# Shaping a minibinder for an HI0074 family protein

The target was an HI0074 family nucleotidyltransferase substrate binding protein from Bacteroidales. Its binding site was mostly helical and rich in charged side chains.

Target sequence: MEQDIRWLQRYDSFHRACSRVLELTESNRRPQDLSELEMEGLVQRFEYTFELAWKVLQDFLRYKGYEDISGPNPVLQKAFEDGLLSNHDSWRRMAKARNTTSHTYNEGEAGEIVVKIYDEYSNLLKQLDNRLSKEQQKMNNNLDSLCTV

Starting minibinder, 94 residues: MPSRKKRIRRRFAELILSALPGSNRTAEEDGDNYTVELNGPPDDPLSALLRSYAEGFAAVFGDDDDDDEDDLEFADEQYERLRRILRRLRRRRR

Computed backbone of the complex, before any changes:
Amino acid sequence: MEQDIRWLQRYDSFHRACSRVLELTESNRRPQDLSELEMEGLVQRFEYTFELAWKVLQDFLRYKGYEDISGPNPVLQKAFEDGLLSNHDSWRRMAKARNTTSHTYNEGEAGEIVVKIYDEYSNLLKQLDNRLSKEQQKMNNNLDSLCTV
Amino acid sequence: MPSRKKRIRRRFAELILSALPGSNRTAEEDGDNYTVELNGPPDDPLSALLRSYAEGFAAVFGDDDDDDEDDLEFADEQYERLRRILRRLRRRRR
């Protein structure tokens, strides 16, 4: 038997990754304060946080019975349709930016992505983190109800 | 033959190890897992970058074994990205 509930395990990883992005973007340090290596590090944190974001959504949707869903674009579209995500155009832009970081190796492009992470993408990831925390709480409440006769 | 996941973990760990002096790192192999501990100063920008890559790899690739091809593709992308960064930094020091 698979160990319990997969999306909760993945959510724990996503939550920690999201926190690593926010610890910088919510600090007093601004994009212009970052060294080249710090910019590359933030872009990398964004990359793996985004990967965890769509994968936790995939696990969640499969847990809810959508077992034929795979890959970032179908997962994000379904999550939007089900109300798990808002700001569809912003998520689409973020997904496109993630694809660009995979193919781009230019300092100027890293700086442009860093600004967008600060101004837009970190907030989208935070909103998802809050939304999934709410789903986790619903599951905990249901388990408490089952424990009361 | 080592699994594709084990080979990717090993290549990634070796890339990180190649970027730091031996005194700033340790490496350990445990079954199909390969871990690297980075012991350099926390304010050293290169050490911080390598730590972030190691953490991101572990977060995505070290989850339950579910044979996800997307995880393998992500790991390959992160490896190539880090390799390009390290090559660029070596050229600038010349």

The binder faced the site mainly with helices 2 and 3, covering a stretch that included target L37, E40, Q44, E47, Y48 and K55. All structures and outcomes here were computed rather than measured, and real binding may differ.

## 1. D71→L, F74→V and Q78→H

In binder helix 3, D71 formed a salt bridge with target K55, F74 lay against target Y48 and E51, and Q78 hydrogen-bonded to target Q44 and E47. The predicted verdict was an improved binder, and this design became the baseline.

L71 now rested against target K55, V74 against E51, and H78 against Q44 and Y48, with a hydrogen bond to E47. Binder D70 took over the K55 salt bridge, although binder E77 came near the like-charged target E47. Histidine may have helped by combining ring packing with hydrogen bonding, but no substitution was isolated.

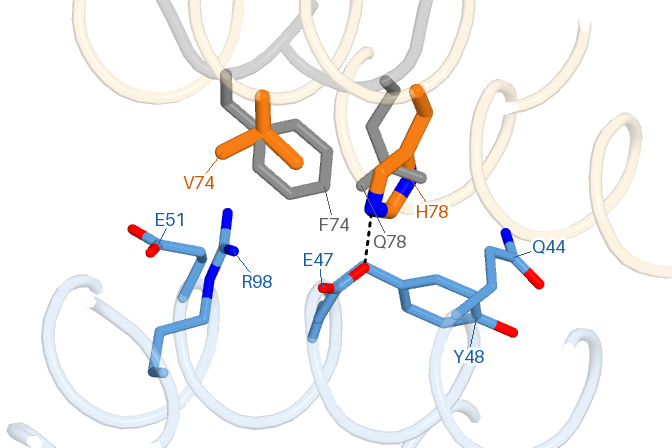
F74→V and Q78→H, with old side chains gray, new ones orange, and target Q44, E47, Y48, E51 and R98 blue. Only one of the repeated predictions is pictured each time, with dashes for its possible hydrogen bonds; a bond that most other predictions lack is treated as absent in the text.

## 2. S52→A and L82→N

Binder S52, in helix 2, hydrogen-bonded to target Q44, while L82, in helix 3, had no lasting contact. The variant was predicted to be a better binder than the baseline, and both substitutions were carried forward.

A52 settled against target G41 and R45, and N82 supplied a hydrogen bond to Q44. New salt bridges joined binder E55 to target R45 and binder R81 to target E40. Plausibly, alanine fitted snugly beside the glycine while asparagine replaced serine as the polar partner of Q44.

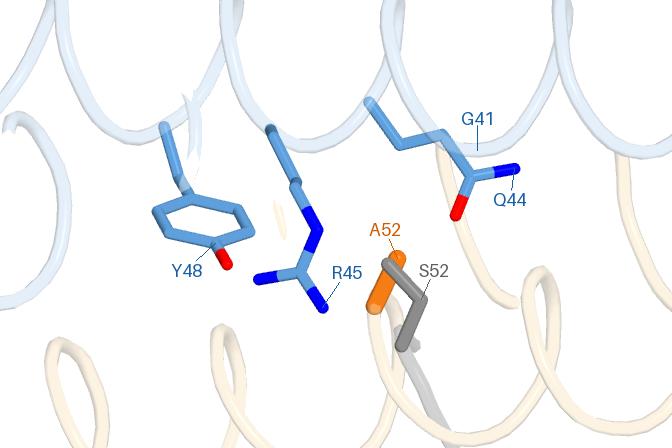
S52→A beside target G41, Q44, R45 and Y48.

## 3. L38→I and D66→E

In the baseline, neither binder L38, in strand 2, nor D66, in a loop, touched the target consistently. Following these substitutions, the design was expected to bind about as strongly as before, so the baseline stayed.

E66 reached a salt bridge with target R6, while binder L71 lost contact with target K55. Salt bridges on flexible loops often add little, which may have applied here.

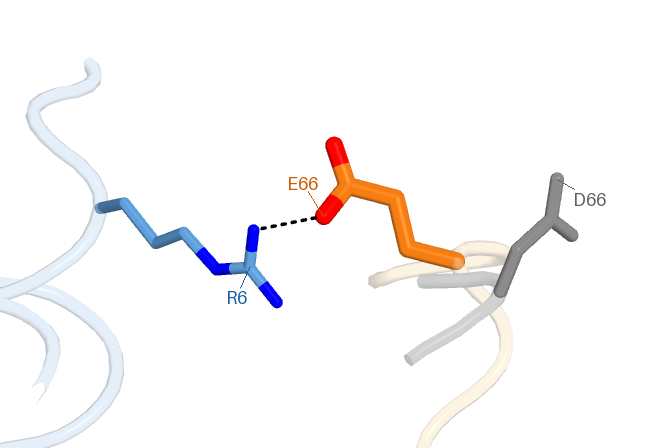
D66→E near target R6, with the old binder laid onto the new pose.

## 4. E55→Q and N82→F

Binder E55, in helix 2, paired with target R20 and R45, and N82 hydrogen-bonded to target Q44. The computed verdict was a greatly impaired binder, and the design was set aside.

Neutral Q55 lay against R20 without either salt bridge, and F82 found no stable partner. Binder A52 also left target G41. Losing polar anchors on both helices probably contributed, though their shares could not be separated.

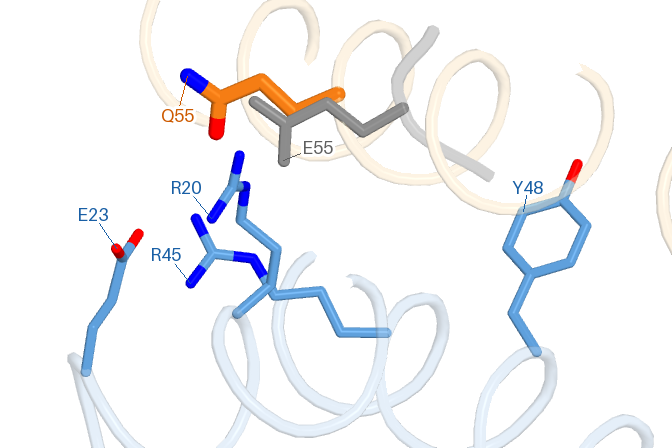
E55→Q among target R20, E23, R45 and Y48.

## 5. P45→V and D63→S

Binder P45, in helix 2, rested on target L37, while loop residue D63 had no regular partner on the target. This variant was modelled as a far worse binder than the baseline and was dropped.

It could not be placed reliably on the target, so contacts offered no explanation. Proline may have shaped the start of its helix, or aspartate may have supported the loop.

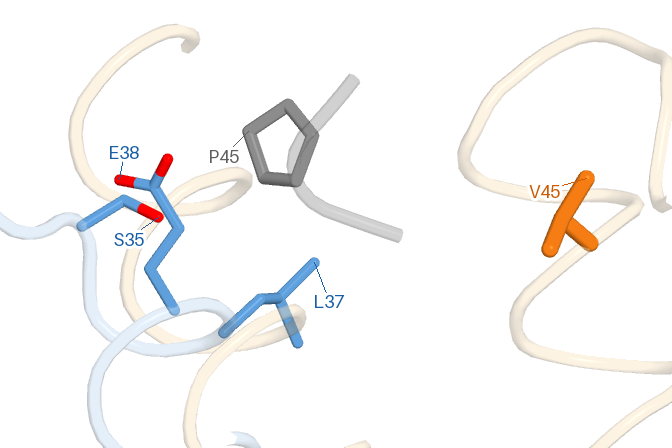
P45→V near target S35, L37 and E38, with the variant laid onto the earlier design's pose.

## 6. A59→G, D63→L and H78→S

Binder A59, in helix 2, grazed target S13, D63 made no persistent contact, and H78 engaged target Q44, E47 and Y48. After the substitutions, predicted binding was much weaker, and none was kept.

The binding arrangement was again uncertain. Serine was probably too short to replace the histidine ring, but glycine could also have loosened the helix, and leucine removed a loop charge.

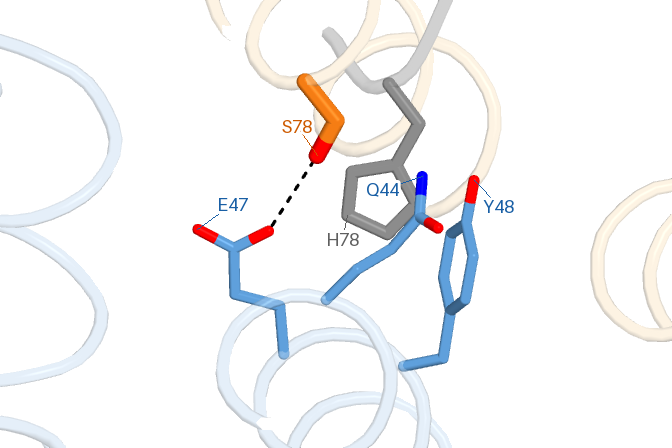
H78→S with target Q44, E47 and Y48.

## 7. N39→T, V60→L and L89→V

Binder loop residue N39 had no stable contact, V60 in helix 2 brushed target Y48, and L89 in helix 3 leaned on target L37. The predicted verdict was a roughly equivalent binder, leaving the baseline unchanged.

L60 packed more fully against Y48 and V89 still reached L37, but binder R81 lost its salt bridge to target E40. Gains and losses may have balanced.

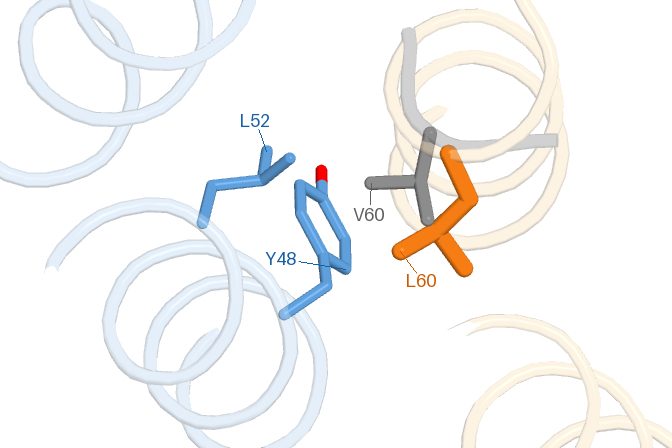
V60→L beside target Y48 and L52.

## 8. K6→Q, R11→A and E73→D

Binder K6 and R11, in helix 1, and E73, in helix 3, all lacked steady target contacts. The variant was predicted to be about as good a binder as the baseline and was not adopted.

The new side chains did not engage the target either, which probably explained the tolerance.

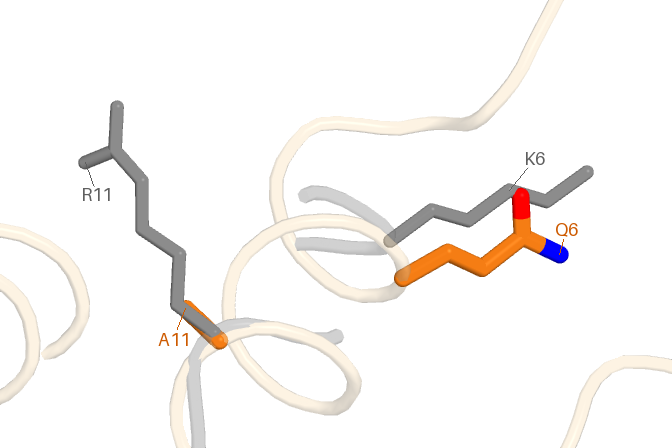
K6→Q and R11→A, with no target residue close enough to be drawn.

## 9. G22→A, S23→D and D76→E

Binder G22 and S23 sat in a loop and D76 in helix 3, none in sustained contact with the target. Following the substitutions, modelled binding was about as strong as before, and the baseline stood.

The replacements likewise found no partners. Elsewhere, binder L46 met target L37 and binder R88 lost target E107, apparently with little net effect.

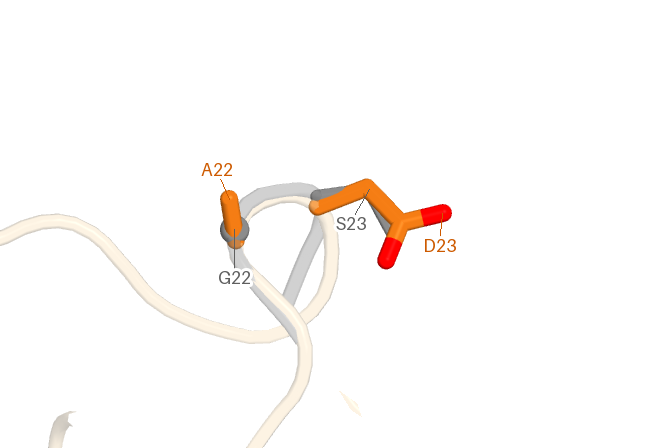
G22→A and S23→D, with no target residue near enough to show.

## 10. E55→N and R81→V

Binder E55 bridged target R20 and R45, while R81, in helix 3, bridged target E40 and E47 and lay against Y105. The computed verdict was a severely impaired binder, and the design was discarded.

N55 touched target R20, and V81 touched target E40 and H103, but neither could form salt bridges. As in design 4, neutral packing seemed a poor replacement for complementary charge.

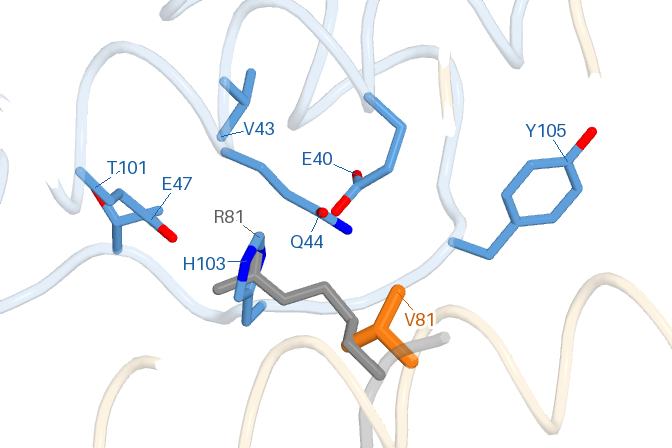
R81→V with target residues including E40, E47, H103 and Y105.

## 11. D65→I, L71→F and R81→E

Binder loop residue D65 paired with target R6, L71 contacted target E51 and K55, and R81 engaged target E40, E47 and Y105. The variant was expected to be a far worse binder than the baseline, which was retained.

The binder shifted on the target. I65 lay against target R6, Q9 and R10, and F71 added target W54, but E81 sat close to the negative target E47. Repulsion in place of attraction was a likely contributor, although the other substitutions may have shared the cost.

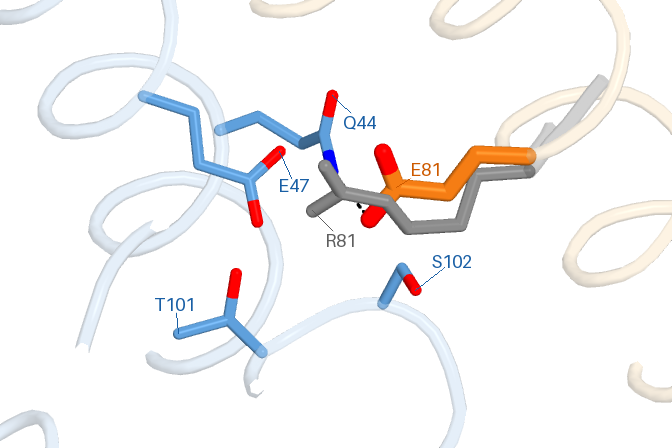
R81→E near target Q44, E47, T101 and S102, with the old binder laid onto the new pose.

## 12. H78→Q and N82→L

These substitutions restored two starting residues. Binder H78 had contacted target Q44, E47 and Y48, and N82 had hydrogen-bonded to Q44. Afterwards, the design was predicted to bind more weakly and was not kept.

Q78 hydrogen-bonded to Q44 and E47 but missed Y48, and L82 had no steady partner. Binder A52 also lost target G41 and R45, suggesting that these helix 3 positions influenced how helix 2 sat.

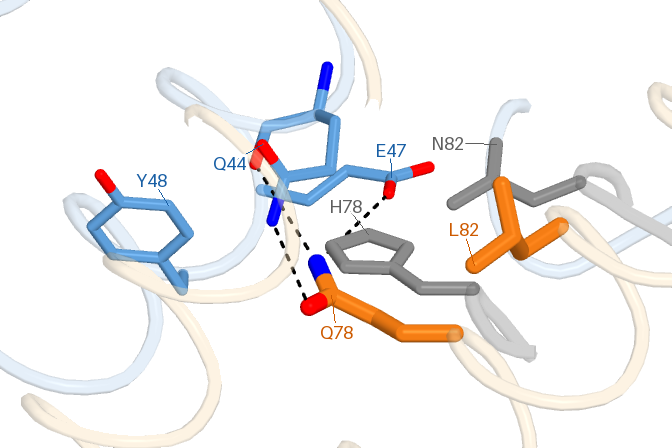
H78→Q and N82→L beside target Q44, E47 and Y48.

## 13. Y53→M, D63→H and I85→V

Binder Y53, in helix 2, only skimmed target Q44, D63 had no lasting contact, and I85, in helix 3, rested on target E40. The predicted verdict was a greatly impaired binder, so the baseline remained.

M53 packed against Q44 and V85 still met E40, while binder D70 lost packing against target W54 and K55. These contacts did not readily explain so large a drop. Every design that replaced D63 fared badly, hinting at an indirect role, but each carried other substitutions.

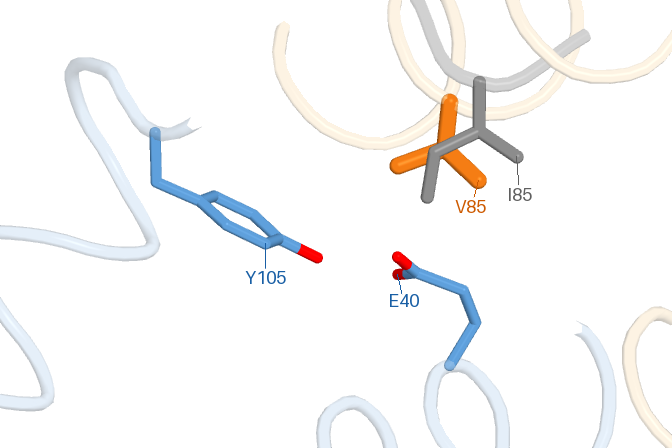
I85→V near target E40 and Y105, with the old binder laid onto the new pose.

## 14. E55→K, R81→I and N82→D

Binder E55 paired with target R20 and R45, R81 with target E40 and E47, and N82 with target Q44. This variant was computed to be a far worse binder than the baseline and was rejected.

No dependable pose emerged. Judging from the baseline, lysine would have faced two arginines, and aspartate would have approached an acidic patch just deprived of its positive partner.

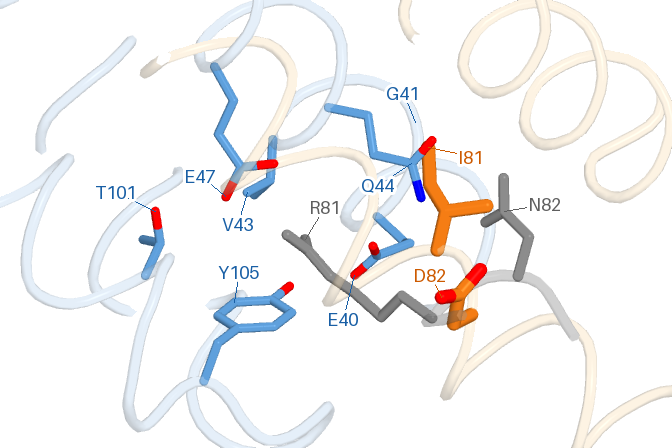
R81→I and N82→D near target E40, Q44, E47 and Y105, with the variant laid onto the earlier design's pose.

## 15. N33→V, A54→W and H78→Q

Binder N33, in strand 2, and A54, in helix 2, made no regular target contact, whereas H78 met target Q44, E47 and Y48. Following the substitutions, predicted binding was weaker, and the baseline held.

The new valine and tryptophan did not engage the target. Q78 kept all three partners, but binder E55 lost its salt bridge to target R45. Together with design 12, this suggested a preference for histidine at position 78, without isolating it.

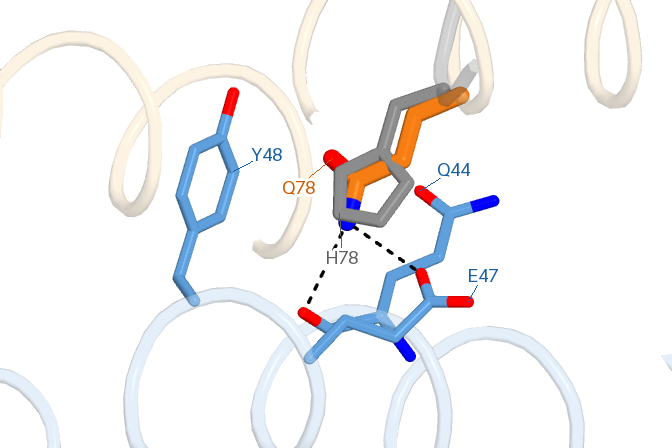
H78→Q with target Q44, E47 and Y48.

## The resulting binder

Design 2 was the best overall, carrying S52→A, D71→L, F74→V, Q78→H and L82→N. It was predicted to bind better than the start, with a confidently modelled interface.

Final sequence: MPSRKKRIRRRFAELILSALPGSNRTAEEDGDNYTVELNGPPDDPLSALLRAYAEGFAAVFGDDDDDDEDLLEVADEHYERNRRILRRLRRRRR

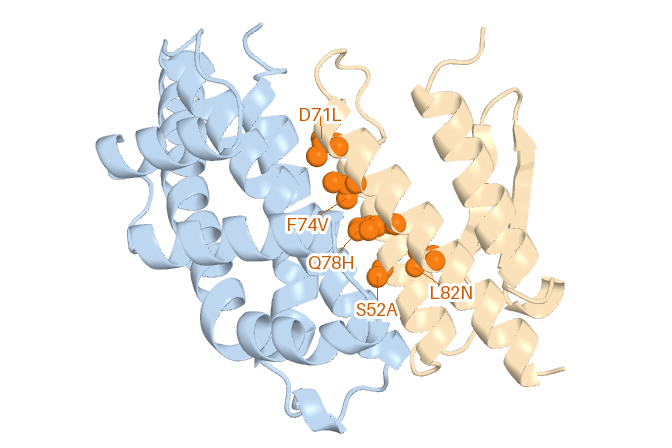
The final complex, with the target pale blue, the binder pale orange and side chains that differ from the start as orange spheres.

## What this target wanted from a binder

The predictions favored matched charges: an acid at binder position 55 for target R20 and R45, and arginine at 81 for target E40 and E47. Acidic binder residues D65, D68 and D70 met target R6, R10 and K55, respectively.

Around target Q44, they favored small alanine at binder position 52, histidine at 78 and hydrogen-bonding asparagine at 82, although these arrived in combinations. Nonpolar binder residues flanked this center, with P45 and L89 on target L37, L49 and I85 on E40, and L71 and V74 on E51.

The predictions argued against neutralizing or reversing the charges at binder positions 55 and 81, replacing H78, or putting a hydrophobic or acidic residue at 82. They also suggested caution with binder P45 and D63. Extra peripheral contacts brought no clear predicted gain, and did not compensate when the central polar pairings were lost.